Scientist: The target is acyl-protein thioesterase 1 from Pezizales, possibly one domain of it: MTTAAAIVVPAATKHTATFIFLHGLGDTGAGWSSISENFRLRRKFDECTFIFPHAPRMPVDLNMGMRMPSWFNLYTLSEMDTREDESGMLSSVEKVHGIIQEQIEKGINSERIILGGFSQGGAVALLSGLTCKHKLGGIAALSTWLPLSKKIASMTQDANKETCIFQAHGEMDGVVKFKWGEDTKAILQEKLHQPVEWHSYPDLDHSADPQEIMDMERWMQKIIADQA

The starting binder is this nanobody: QVQLQESGGGLVQAGGSLRLSCAASGTIYKILGSGWYRQAPGKERELVAGIMSNGATDYADSVKGRFTISRDNAKNTVYLQMNSLKPEDTAVYYCAVLVILDPETLDRHEYWGQGTQVTVSS

Predicted complex (target, then binder):
């Protein structure tokens, strides 16, 4: 039962948009697929295919070498720019770019592709979206940070200089500190000049809640609402 | 301060079973994960089985289908059921936990047991 690379929820009608969402450390694509079930029940984004890739299992130093689904190795969560697994991050970016390329080859307008993620998956989503040669519709960054922050300006692609970023973070987050979200926002806006729609939630920890998902849905409507 | 109390090791014939236990005591805000590691003479320590706070498990390929990790959250205890034991399973087995002690700092702390010998005779 490990042969599938992703959970794919096909569009309910004509496929004109794609939403790619990357899970956090130790989770799987199945952990976030309930978002698409909710959208389907309410007849939202029927033209959108949802893709929830699975991260490969690997030893994670932060967790004493326990093997779990992970996009890249983590050594510490004490400071944003300390001891980064750049090669692992770039390997995951390559996989995400491959998924985006497949959607474009199927005829999907790249500006109707949204790339998102939570926590570690959000870090890969930011890297992947900012470095993608195709103009994306948007990037959703949930409870996450911008990795490789000192190198990212030399890695960005002009295609996504104006791509909107939905950024959301809980103020009670003890895993990815709220300050890292704020620092990420500042880098995105001030150094990279990205449009950012920022949301903070005073009582949210390292998780998602219904208000956050509703805010993301409203943002998604601007990009991938059904055309028919 | 966290203390780990391991039990259940010993000598067993090939094909037999053992159940290791590891009870954590002390003031703990949250247990993030628990695991069993082993080290045979002349070899590096390796993860045998781990269980994360969300219930996710991992097993070394060499023990899949034979070993089962489980836990009792009420007792802060993690177990390793070892079935169909082979001489190659002979090692010192260590319990380890990853915890948060203080909700304000959320610093991660590792604690290790003293190790318990498992010897599988042929």
């Amino acid at each position: 039962m490990t042969t599938a690379a992703a959970i794919v929820v096909p569009a309910a009608t004509k496929h004109t948009a794609t939403f790619i969402f990357l899970h956090g450390l130790g989770d799987t694509g199945a952990g976030w697929s309930s978002i698409s079930e909710n959208f389907r029940l309410r007849r939202k984004f029927d033209e959108c295919t949802f893709i929830f890739p699975h991260a490969p299992r690997m030893p994670v130093d932060l967790n004493m070498g326990m093997r779990m689904p992970s996009w890249f190795n983590l050594y510490t969560l004490s400071e944003m720019d300390t001891r980064e697994d750049e090669s692992g991050m770039l390997s995951s970016v390559e996989k995400v770019h491959g998924i985006i390329q497949e959607q474009i080859e199927k005829g999907i307008n790249s500006e109707r592709i949204i790339l998102g993620g939570f926590s570690q998956g959000g870090a890969v989503a930011l890297l992947s979206g900012l470095t993608c040669k195709h103009k994306l519709g948007g990037i959703a960054a949930l409870s996450t940070w911008l990795p490789l922050s000192k190198k990212i300006a030399s890695m960005t692609q002009d295609a996504n200089k104006e791509t909107c970023i939905f950024q959301a973070h809980g103020e009670m987050d003890g895993v990815v500190k709220f300050k890292w979200g704020e620092d990420t926002k500042a880098i995105l806006q001030e150094k990279l000049h990205q449009p950012v729609e920022w949301h903070s939630y005073p009582d949210l920890d390292h998780s998602a809640d219904p208000q956050e998902i509703m805010d993301m849905e409203r943002w998604m409507q601007k990009i991938i609402a059904d055309q028919a | 301060q966290v203390q780990l109390q391991e039990s259940g090791g010993g000598l067993v014939q090939a094909g037999g079973s053992l159940r290791l236990s590891c009870a954590a005591s002390g003031t703990i805000y949250k247990i993030l994960g628990s695991g069993w590691y082993r080290q045979a003479p002349g070899k590096e320590r390796e993860l045998v089985a781990g269980i994360m706070s969300n219930g996710a498990t991992d097993y070394a390929d060499s023990v899949k289908g034979r070993f089962t990790i489980s836990r009792d959250n009420a007792k802060n205890t993690v177990y390793l059921q070892m079935n169909s034991l082979k001489p190659e399973d002979t090692a010192v087995y260590y319990c380890a936990v990853l915890v948060i002690l203080d909700p304000e700092t959320l610093d991660r702390h590792e604690y290790w047991g003293q190790g318990t010998q498992v010897t599988v005779s042929s």

Where do they meet?

Colleague: Mainly along target Leu62 to Met68, a methionine-rich loop and strand, with Arg57, Leu77 and Gly174 also at the site. The binder's CDR3 loop gathers around target Met64, while CDR2 faces Met66 and Arg67. Numbering is sequential along each chain, without an antibody scheme. All structures and binding effects here are computed predictions, not laboratory measurements.

Scientist: How does the binder respond to p.Ala96Thr/p.Asp102Asn in CDR3?

Colleague: It ranks far better and becomes the running best. The contacts don't explain why. Thr96 only grazes target Met64, which alanine packed against, and neither residue at 102 makes a lasting contact. Elsewhere, some contacts with target Arg57, Asn63 and Met68 even disappear.

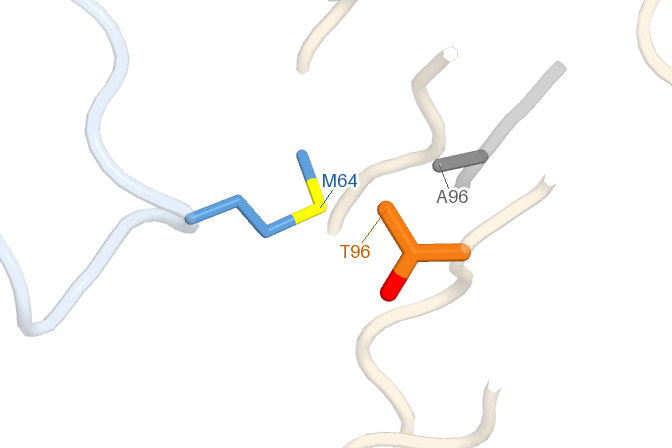
The p.Ala96Thr substitution beside target Met64, with the old side chain gray, the new one orange and the target blue. Throughout, dashed lines are the polar contacts of just the one model drawn; only those that persist from model to model count as bonds in the text.

Scientist: From there, what about p.Met52Tyr/p.Arg108Val?

Colleague: Computed binding goes down sharply, and no reliable arrangement emerges. CDR2's Met52 lay against target Asn63 and Met66, while CDR3's Arg108 rested on Leu62 and hydrogen-bonded to Asn63. Valine's side chain cannot make that bond, and tyrosine may fit less readily than flexible methionine.

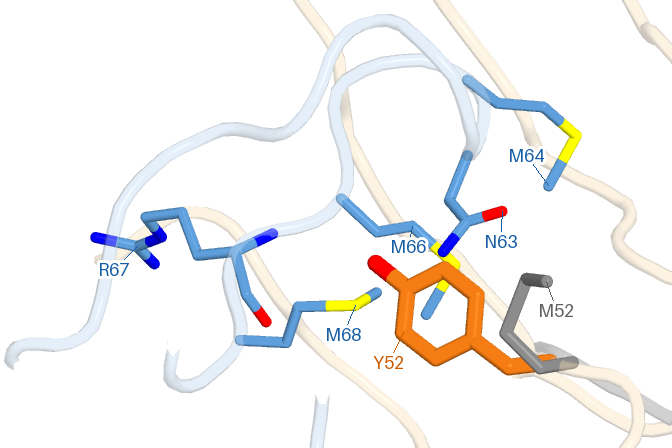
The p.Met52Tyr substitution, overlaid on the earlier pose, near target Asn63, Met66 and Met68.

Scientist: What happens with p.Thr57Asn/p.Leu98Glu/p.Leu106Phe?

Colleague: That ranks far worse, with its placement uncertain. Binder Thr57 only brushed target Met66, but CDR3's Leu98 and Leu106 sat against target Met64 and Gly174, respectively. A charge beside methionine could be costly, though the other substitutions may contribute.

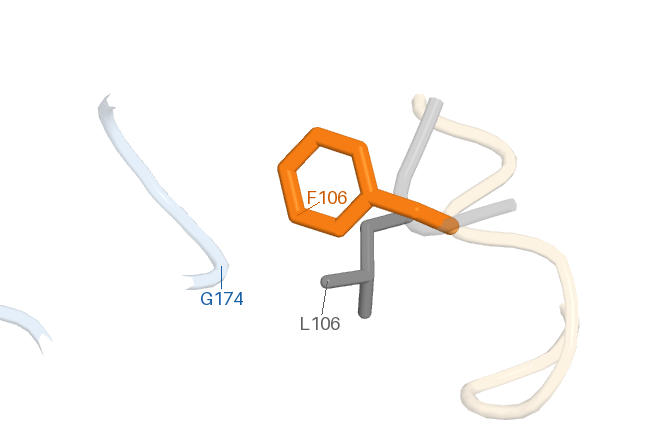
The p.Leu106Phe substitution, overlaid on the earlier pose, beside target Gly174.

Scientist: And p.Gly33Leu/p.Arg108Tyr?

Colleague: The modelled interaction gets much weaker, leaving no dependable pose. CDR1's Gly33 hardly reached target Met64. Tyrosine may fail to reproduce arginine's hold on target Leu62 and Asn63, but its effect cannot be separated from the leucine's.

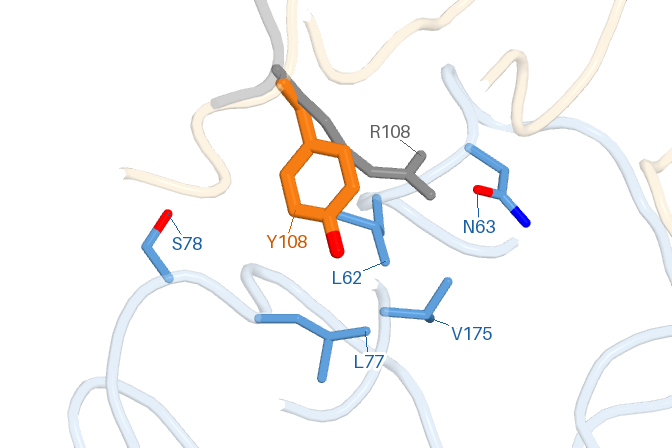
The p.Arg108Tyr substitution with target Leu62, Asn63 and Leu77.

Scientist: How does the round with p.Leu98Trp/p.Leu106Glu go?

Colleague: It is expected to reduce affinity greatly, and the new contacts are uncertain. The leucines supplied nonpolar packing against target Met64 and Gly174. Tryptophan might crowd the former, while glutamate might pay for shedding water at the latter.

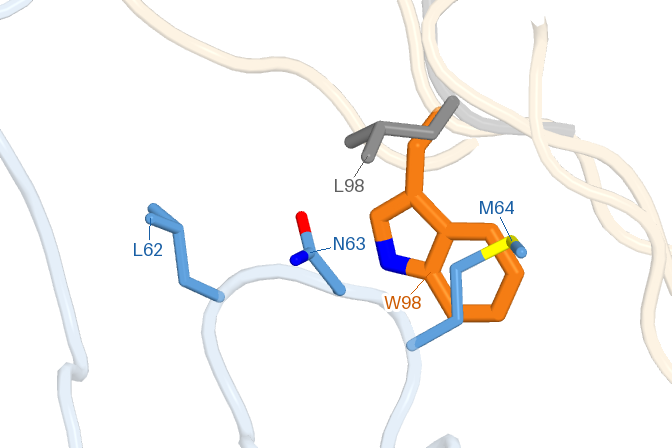
The p.Leu98Trp substitution, overlaid on the earlier pose, near target Leu62, Asn63 and Met64.

Scientist: What does p.Asp58Leu/p.Leu98Met do?

Colleague: It ranks much worse and cannot be placed reliably. In the running best, CDR2's Asp58 forms salt bridges with target Arg57 and Arg67, hydrogen-bonds to Arg67's backbone, and lies against Met66 and Arg67. Leucine cannot supply those polar interactions, a plausible cause, although Leu98's packing on target Met64 may also be disturbed.

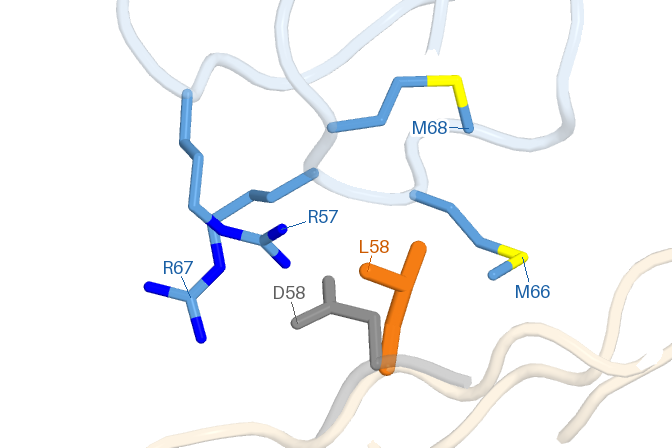
The p.Asp58Leu substitution, overlaid on the earlier pose, with target Arg57, Met66 and Arg67.

Scientist: What about p.Gly33Tyr/p.Thr96Ala/p.Val97Ile?

Colleague: Computed binding goes up greatly, making this the running best, with Asn102 retained. Tyr33 lies against target Met64 and Met66, where glycine offered no side chain. The restored Ala96 packs against Met64 again, and Ile97 skims it where valine had no steady contact. Binder Glu110 and Trp112 also close onto Met64, and Met52 regains target Met68. Fuller enclosure of the methionines probably helps, and aromatic rings suit their sulfur-containing side chains, but the credit belongs to the combination.

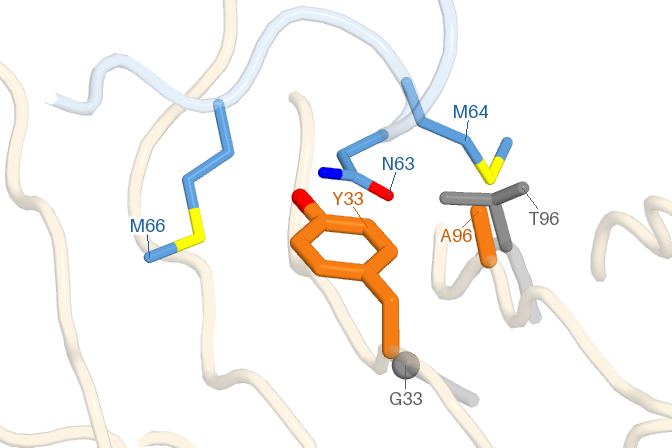
The p.Gly33Tyr/p.Thr96Ala substitutions with target Asn63, Met64 and Met66.

Scientist: On that background, how does p.Tyr33Met/p.Asp58Ala/p.Leu98Gln fare?

Colleague: The modelled interaction becomes far weaker, without a trustworthy pose. The ring against target Met64 and Met66 goes, as does the charge pairing with Arg57 and Arg67. Either loss could matter, as could replacing Leu98, which by now only brushes target Leu62, Asn63 and Met64.

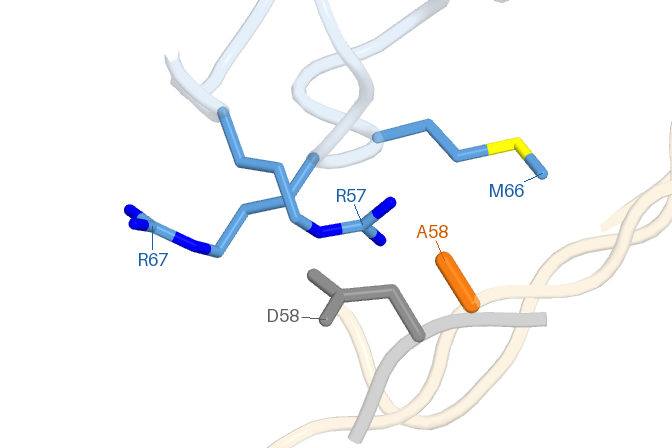
The p.Asp58Ala substitution beside target Arg57, Met66 and Arg67.

Scientist: And p.Asp58Tyr/p.Tyr59Glu/p.Leu106Thr?

Colleague: A large reduction in affinity is expected, and the placement is unresolved. CDR2's Tyr59 used its backbone to hydrogen-bond with target Arg67, and Leu106 met Gly174. In this combination, an acid at 59 apparently cannot stand in for Asp58's salt bridges.

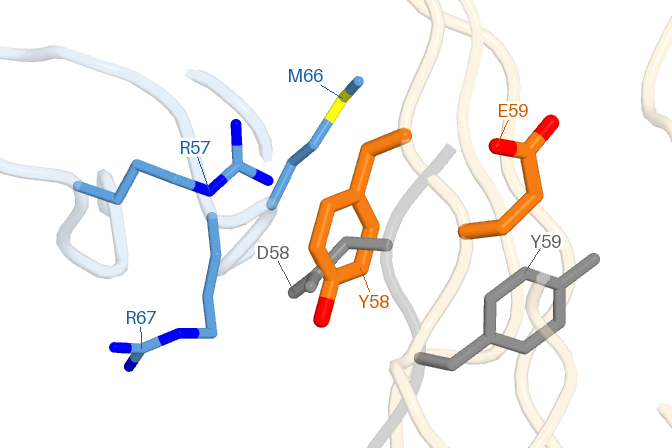
The p.Asp58Tyr/p.Tyr59Glu substitutions with target Arg57, Met66 and Arg67.

Scientist: What comes of p.Thr57Ser/p.Asp58Ala/p.Ala96Gly?

Colleague: Computed binding drops steeply, with no convincing complex. Binder Thr57 made only glancing contacts, so likelier causes are losing Asp58's attraction to the target arginines and Ala96's methyl group against target Met64.

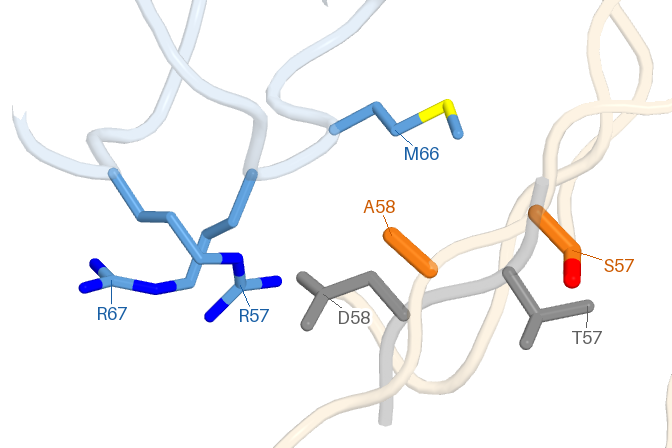
The p.Thr57Ser/p.Asp58Ala substitutions near target Arg57, Met66 and Arg67.

Scientist: How about p.Arg108Leu/p.Glu110Lys in CDR3?

Colleague: The pair ranks far worse. Leu108 just grazes target Leu62 and lacks arginine's hydrogen bond to Asn63. Lys110 keeps the Met64 packing and adds a hydrogen bond to target Asp61's backbone, while binder Tyr33 and Tyr37 gain packing against Asn63 and Met64, respectively. These additions seemingly cannot offset the lost arginine, the charge reversal, or both.

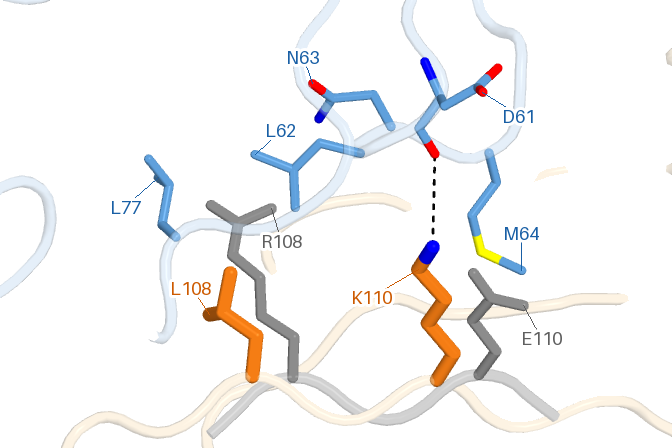
The p.Arg108Leu/p.Glu110Lys substitutions with target Asp61, Leu62, Asn63 and Met64.

Scientist: What follows from p.Tyr33Val/p.Ile97Val?

Colleague: The modelled interaction gets weaker. Val33 touches target Asn63 and Met66 but gives up Met64, which position 97 still only skims. Binder Tyr37 gains Met64 packing, and Met52 loses Asn63. Valine probably covers the methionines less well than tyrosine, though that substitution isn't isolated.

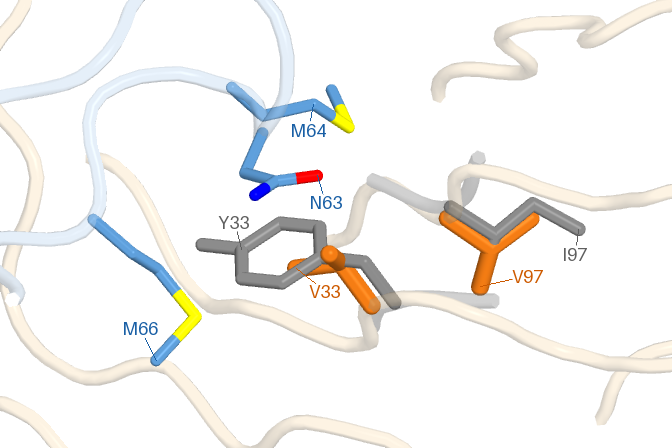
The p.Tyr33Val/p.Ile97Val substitutions beside target Asn63, Met64 and Met66.

Scientist: And the round with p.Asp58Trp/p.Leu98Asp/p.Arg108Ile?

Colleague: It is expected to reduce affinity substantially, and no clear pose results. The side chains bonding to target Arg57, Arg67 and Asn63 are replaced, and a charge arrives near Leu62 and Met64. Any of these could contribute.

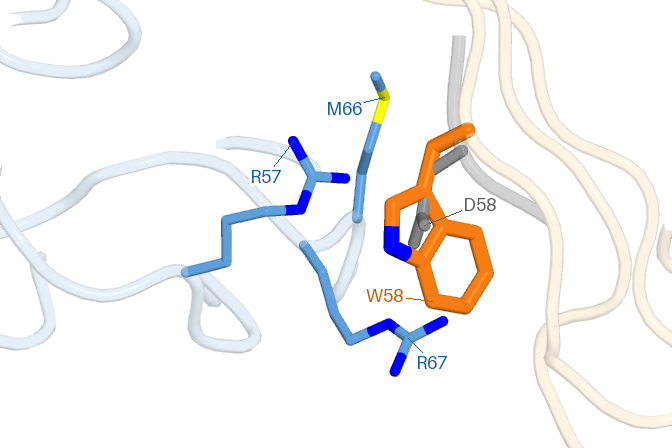
The p.Asp58Trp substitution, overlaid on the earlier pose, near target Arg57, Met66 and Arg67.

Scientist: What about p.Asp58Trp/p.Ala96Trp?

Colleague: Computed binding goes down markedly, and the geometry is uncertain. Tryptophan cannot form Asp58's salt bridges, and at 96 it may overfill the space where alanine met target Met64.

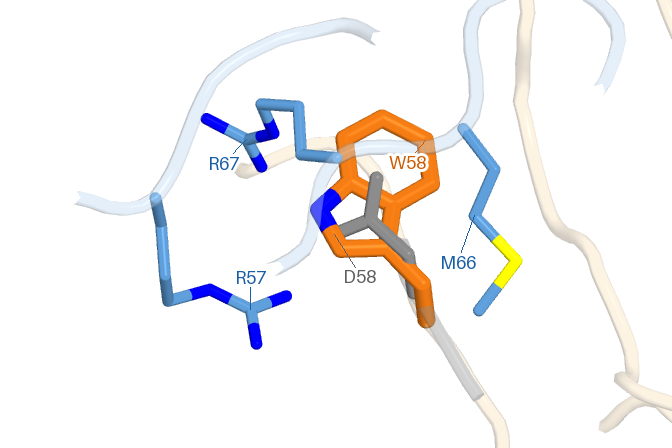
Target Arg57, Met66 and Arg67 around p.Asp58Trp, overlaid on the earlier pose.

Scientist: How does p.Leu98Gln/p.Leu106Val compare?

Colleague: It ranks far worse. Gln98 exchanges leucine's light contacts for a hydrogen bond to target Leu62's backbone, and Val106 still rests on Gly174. The contacts don't account for so large a fall.

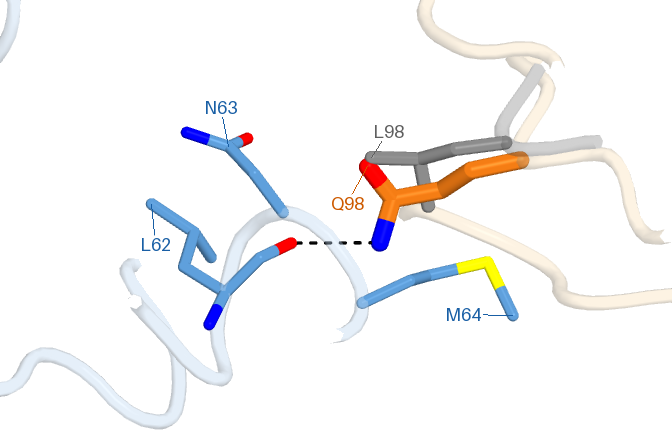
The p.Leu98Gln substitution with target Leu62, Asn63 and Met64.

Scientist: Which design leads overall?

Colleague: The one from round seven, carrying p.Gly33Tyr/p.Val97Ile/p.Asp102Asn relative to the start: QVQLQESGGGLVQAGGSLRLSCAASGTIYKILYSGWYRQAPGKERELVAGIMSNGATDYADSVKGRFTISRDNAKNTVYLQMNSLKPEDTAVYYCAILVILNPETLDRHEYWGQGTQVTVSS

It ranks far better than the starting nanobody, and its predicted interface is moderately confident.

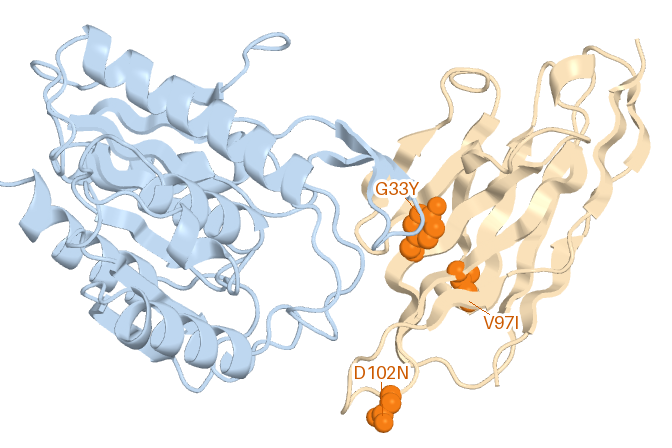
The whole final complex, target pale blue and binder pale orange, with the p.Gly33Tyr/p.Val97Ile/p.Asp102Asn side chains as orange spheres.

Scientist: So what does this target want from a binder?

Colleague: The predictions favor enclosing its methionines. Binder Tyr33 spans target Met64 and Met66. A small Ala96 joins Glu110 and framework Trp112 around Met64, whose backbone hydrogen-bonds to framework Tyr37. Nonpolar binder Leu47 and Met52 cover Met66, with Met52 also reaching Met68.

Around that patch, they favor polar partners: binder Asp58 for target Arg57 and Arg67, and Arg108 for packing against target Leu62 while bonding to Asn63. The binder's Asp61 and Tyr59 backbone also engage Arg67, although binder Lys64 puts a like charge nearby.

They also favor keeping leucines at binder 98 and 106. Avoid removing the acid at 58, replacing Arg108 or shrinking Tyr33, and don't assume an added hydrogen bond means improvement. Because the substitutions always come in groups, each single-position preference remains an inference.